# Fitting an antibody to a phosphopantetheinyl transferase

How does an antibody grip a surface where greasy side chains sit beside clustered acids and a lysine? Covering the greasy parts releases water, but covering a charge is costly unless it finds a partner. That is the problem posed by this 4'-phosphopantetheinyl transferase family protein from Hyphomicrobiales.

Target: MSRADRAPLWPFGVVGSISHSLSECGAVAGRSSSVLALGLDIEDDEPLGADLLPIICTPTEMERSGSSSRFGPKLIFVIKEAVYKSSAPSTGAFLDFQDVCVRTNDESGSFEAEIGNSEKPMSFGSRTINGIYLPFAGGIIALAARFR

Starting antibody Fv: VH: DVQLQESGPSLVKPSQTLSLTCSVTGDSVSIFPQSWIRKFPGNRLEYMGYVDHDGDTNYNPSLKSRISITRDTSKNQYYLDLNSVTTEDTATYYCANRGGRYWGQGTLVTVSA VL: DIVLTQSPATLSVTPGNSVSLSCRASQSVDDLLHWYQQKSHESPRLLIKAADELLSGIPSRFSGSGSGTDFTLSINSVETEDFGMYFCQQLFEDSATFGGGTKLEIK

All structures and binding changes here are computed, and none has been checked by measurement. HC and LC mark the antibody's heavy and light chains, each numbered sequentially. Every mutant is built on, and compared with, the incumbent: the best design so far.

## HC R98P/R101L

In CDR-H3, HC Arg98 forms a salt bridge with target Asp96, while HC Arg101 has no steady contact. On this prediction, R98P/R101L would weaken binding, so the incumbent stays. The mutant cannot be placed reliably on the target. Lost positive charge or a proline-distorted loop could be responsible.

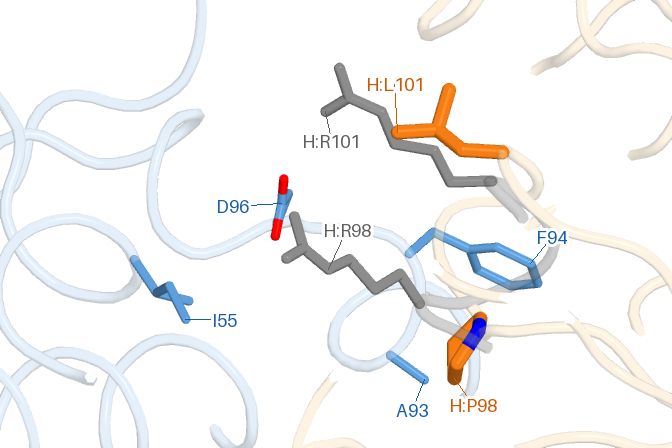
HC R98P/R101L near target Ala93, Phe94 and Asp96, with old side chains gray, new ones orange and target residues blue. Here and below, any dashes link polar atoms that lie close in one sampled model; the discussion ignores those that don't recur across predictions.

## HC R98K

This mutation swaps the same partner of target Asp96 for lysine. My read of the prediction: probably a loss in affinity, so arginine stays. No dependable bound structure emerges, but charge alone seems insufficient. Arginine's reach and flat, hydrogen-bonding tip may matter.

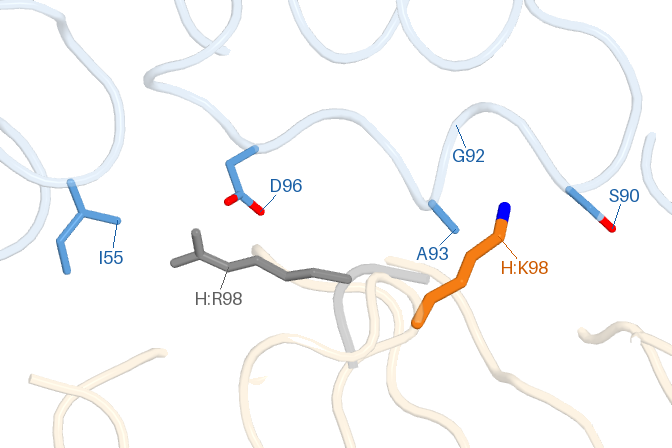
HC R98K near target Gly92, Ala93 and Asp96.

## HC H53Y/LC E53I

HC His53, in CDR-H2, hydrogen-bonds to target Asp41, Glu43 and Glu81 and rests against Phe77. LC Glu53, in CDR-L2, has no regular partner. Carrying both mutations, the modelled complex appears about as stable as the incumbent, which remains.

Tyrosine keeps the Asp41 bond and lies against Glu81, while isoleucine grazes target Asn117. Hydrogen bonds from CDR-L3 to target Ser90 also rearrange. These contacts do not explain the tie.

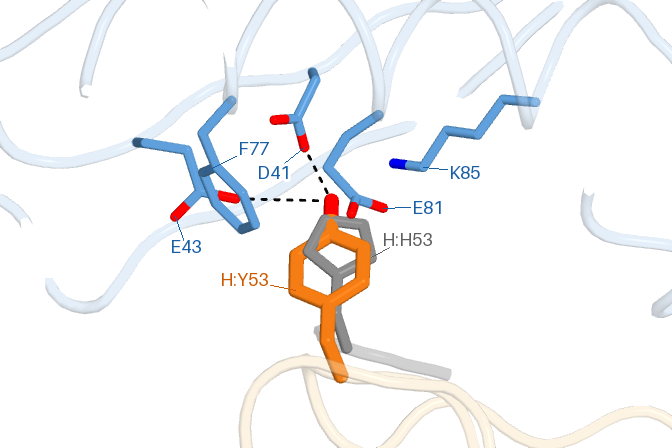
HC H53Y near target Asp41, Glu43, Phe77 and Glu81.

## HC P33Y/LC L54R

Neither HC Pro33 in CDR-H1 nor LC Leu54 in CDR-L2 touches the target consistently. The P33Y/L54R mutant is a keeper: predicted to bind better, it becomes the incumbent.

Tyrosine covers target Gly92 and Ala93, and LC Gln89 now meets target Phe94. The arginine finds no steady partner. A ring lying over small residues is a plausible benefit, though the pairing leaves the credit unassigned.

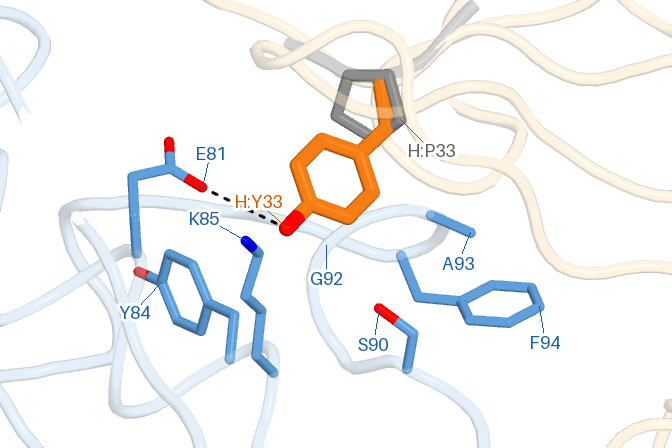
HC P33Y near target Tyr84, Gly92 and Ala93.

## HC D52K/R101N

HC Asp52, in CDR-H2, brushes target Lys85, and in this incumbent HC Arg101 forms a salt bridge with target Asp96. The computed verdict on D52K/R101N is strongly destabilizing for binding, and it is discarded.

There is no trustworthy bound structure to inspect. Placing lysine near lysine while removing a salt bridge could hurt at both sites.

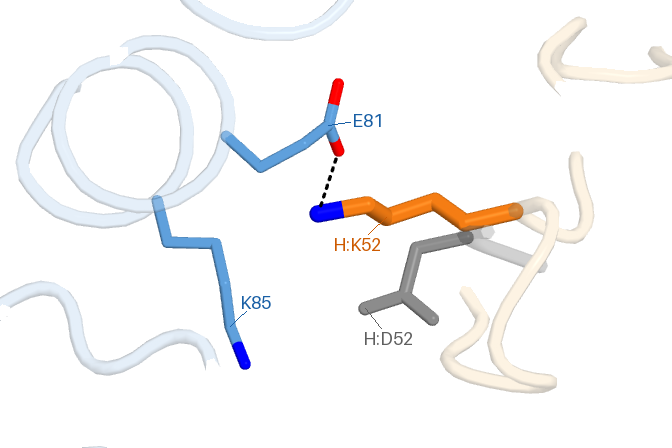
HC D52K near target Glu81 and Lys85.

## HC G99A/LC L91I

HC Gly99, in CDR-H3, shares a backbone hydrogen bond with target Ala93. LC Leu91, in CDR-L3, leans on target Phe94. In the model, G99A/L91I looks like neither a better nor a worse binder, and it is not kept.

Both interactions survive, and alanine also reaches Phe94. Such modest swaps may leave the overall fit similar.

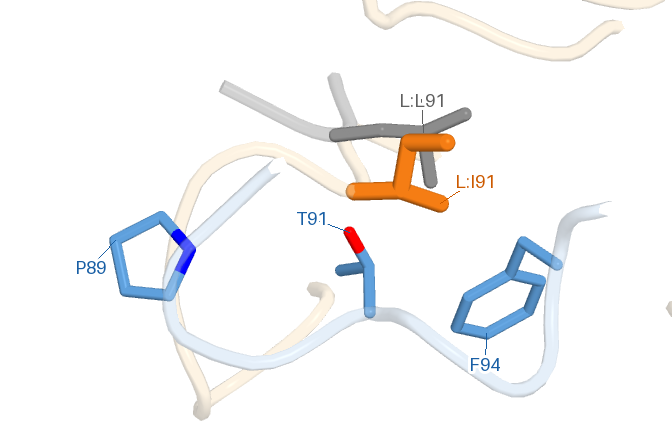
LC L91I near target Pro89, Thr91 and Phe94.

## HC D56Y/LC F92M

HC Asp56, in CDR-H2, skims target Ile18, His20 and Lys85. LC Phe92, in CDR-L3, just reaches target Ala88 and Pro89. On this prediction, D56Y/F92M would leave binding about the same, so the incumbent holds.

Tyrosine settles against Ile18 and His20, hydrogen-bonding to the latter, while methionine grazes target Ser90. Why the added contact brings no gain is unclear.

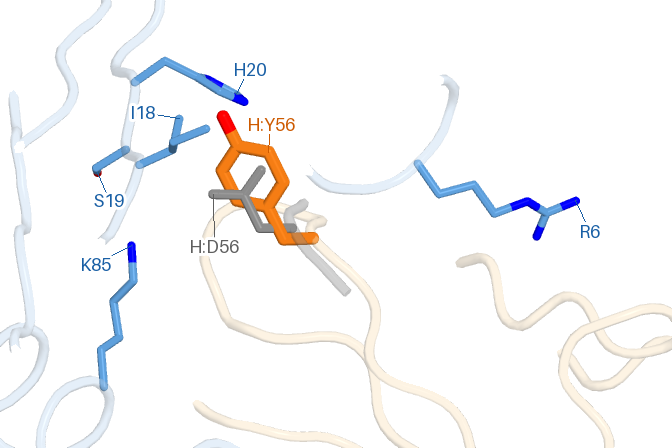
HC D56Y near target Ile18, His20 and Lys85.

## HC I31A/LC E93Q

HC Ile31, in CDR-H1, nestles among target Leu52, Phe77 and Phe97. LC Glu93, in CDR-L3, has no lasting contact here. My read of the prediction for I31A/E93Q: probably a large loss in affinity, so neither is kept.

Alanine only skims target Phe77, Glu81 and Phe97, and glutamine brushes target Ser90. An underfilled hydrophobic patch is the likeliest cause, although I31A is not tested alone.

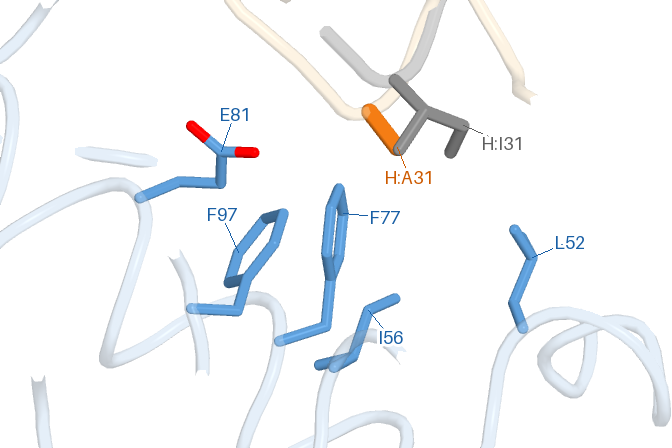
HC I31A near target Leu52, Phe77 and Phe97.

## HC D54Y/LC D52E

HC Asp54, in CDR-H2, hydrogen-bonds to target Ser19 and pairs with Lys85, but sits near the like charges of Asp41 and Glu43. LC Asp52, in CDR-L2, lightly contacts target Lys120. Carrying D54Y/D52E, the modelled complex appears far less stable than the incumbent, which stays.

The mutant's placement is uncertain. Losing the Lys85 salt bridge, or crowding a polar site with a ring, may outweigh any relief from repulsion.

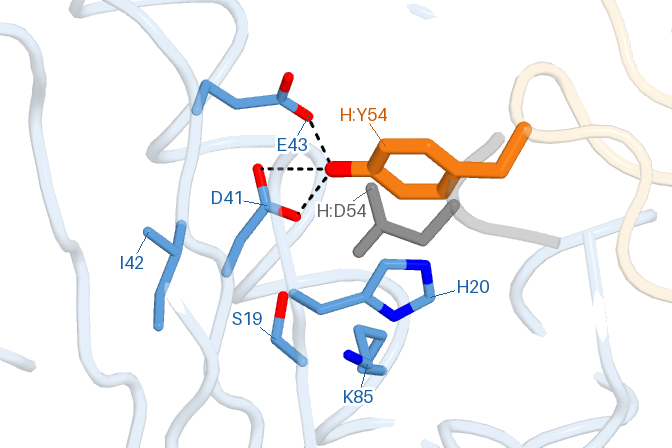
HC D54Y near target Ser19, Asp41, Glu43 and Lys85.

## HC Y33P/LC L91I

HC Tyr33, over target Gly92 and Ala93, reverts to proline, while LC Leu91, against target Phe94, becomes isoleucine. The prediction is no real gain and no real loss, leaving the incumbent in place.

Proline now covers the same residues. Isoleucine keeps Phe94 and adds a backbone hydrogen bond to target Ser90. Tyrosine may be dispensable, or the mutations may offset each other.

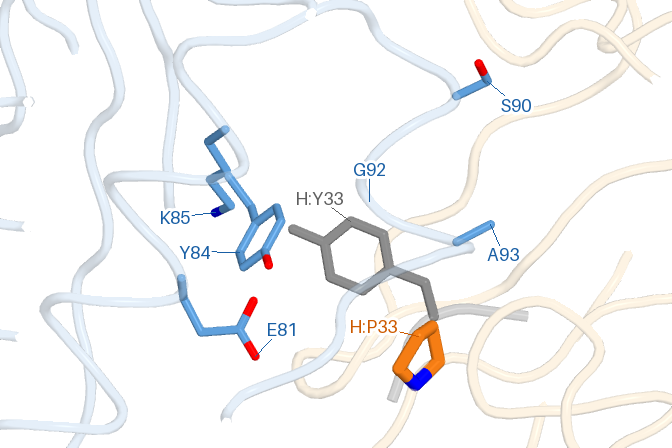
HC Y33P near target Tyr84, Gly92 and Ala93.

## HC F32G/LC D94E

HC Phe32, in CDR-H1, presses on target Ile55 and Phe97. LC Asp94, in CDR-L3, grazes target Pro89. The computed verdict on F32G/D94E is stabilizing for binding, making it the new incumbent.

Glycine makes only faint contact, while the longer glutamate lies against target Arg6 and Pro89. HC Ile31 gains target Ile56 and HC Arg98 regains its salt bridge to target Asp96, though HC Gly99 loses its bond to target Ala93. Removing the ring may let the loops reseat, and glutamate's reach may also help.

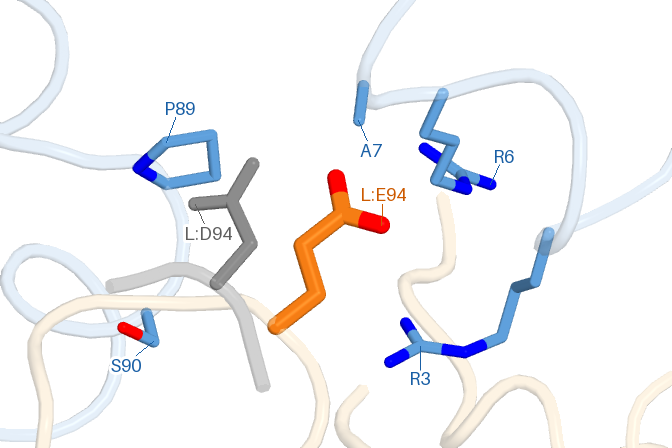
LC D94E near target Arg6 and Pro89.

## HC G32I

HC Gly32, which skims target Glu81 and Phe97, becomes isoleucine. In the model, G32I looks like a worse binder, so glycine stays.

Isoleucine rests on Phe97 and LC Glu53 meets target Lys120, but LC Leu32 loses target Thr91. Bulk here may shift how the antibody sits, which would also fit the gain when phenylalanine goes.

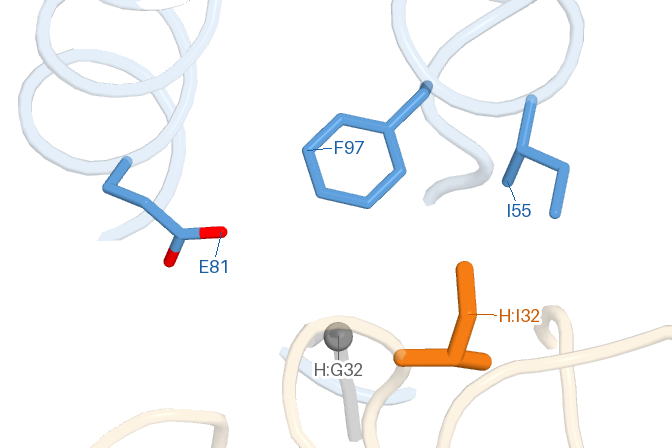
HC G32I near target Ile55, Glu81 and Phe97.

## LC L32F

LC Leu32, in CDR-L1, sits against target Thr91. On this prediction, L32F would make little difference to binding, and leucine is retained. The ring contacts target Ala88 and Phe94 instead, apparently an even trade.

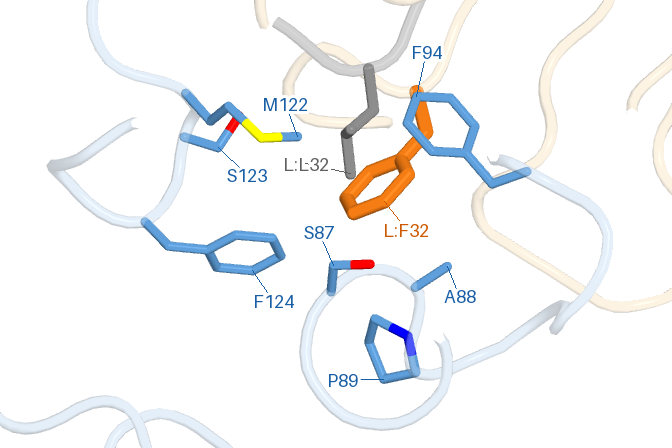
LC L32F near target Ala88 and Phe94.

## LC L91I

LC Leu91 now touches target Phe94 and hydrogen-bonds through its backbone to target Ser90. My read of the prediction for L91I alone: probably a gain in affinity, and it is carried forward.

Isoleucine keeps Phe94 but loses the hydrogen bond, so the contacts offer no clear explanation. Its branching may suit this incumbent. The earlier ties involve companion mutations and a different background, either of which could mask a benefit.

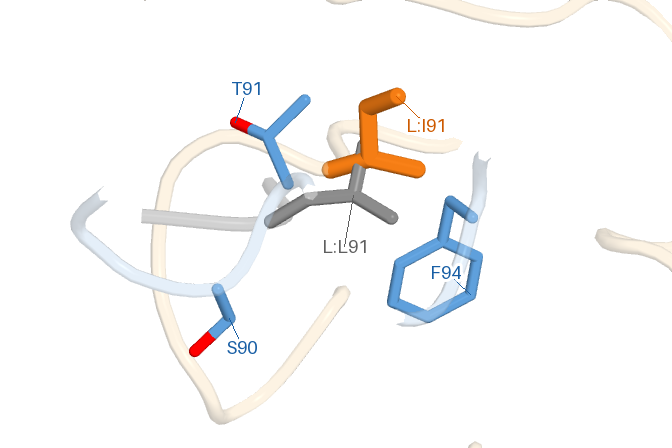
LC L91I near target Ser90, Thr91 and Phe94.

## What this target wants

The best design combines HC F32G/P33Y with LC L54R/L91I/D94E. It is predicted to bind far better than the start, with moderate confidence in the modelled interface.

Final design: VH: DVQLQESGPSLVKPSQTLSLTCSVTGDSVSIGYQSWIRKFPGNRLEYMGYVDHDGDTNYNPSLKSRISITRDTSKNQYYLDLNSVTTEDTATYYCANRGGRYWGQGTLVTVSA VL: DIVLTQSPATLSVTPGNSVSLSCRASQSVDDLLHWYQQKSHESPRLLIKAADERLSGIPSRFSGSGSGTDFTLSINSVETEDFGMYFCQQIFEESATFGGGTKLEIK

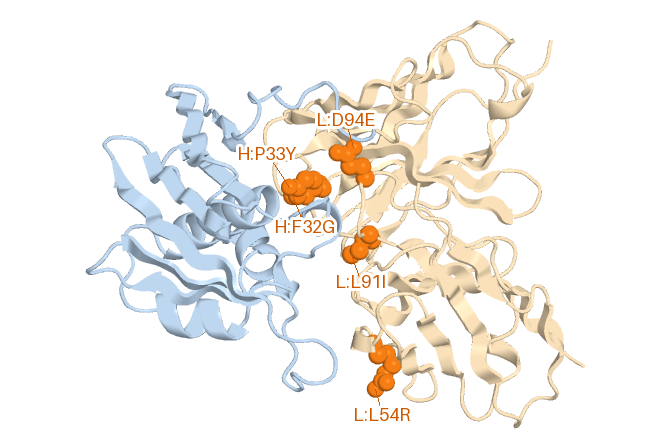
The final complex, with the target pale blue, the antibody pale orange and side chains that differ from the start as orange spheres.

The predictions favor a substantial hydrophobic side chain at HC 31, against target Leu52, Ile56, Phe77 and Phe97, with glycine beside it at HC 32. They also favor LC Ile91 on target Phe94 in this setting. HC Tyr33 over target Gly92 and Ala93, LC Arg54 and LC Glu94 belong to favorable pairs, but none is tested alone.

Among polar contacts, the models favor keeping HC Arg98 and Arg101 near target Asp96, and HC Asp52 and Asp54 near target Lys85. HC His53 hydrogen-bonds to the target's acid cluster, where tyrosine also seems tolerated.

They argue against lysine at HC 98 and isoleucine at HC 32 and, less directly, against shrinking HC Ile31 or disrupting the charge pairs. Extra contact at HC 56 or different contacts at LC 32 bring no predicted gain, so judge a side chain by how the whole interface responds.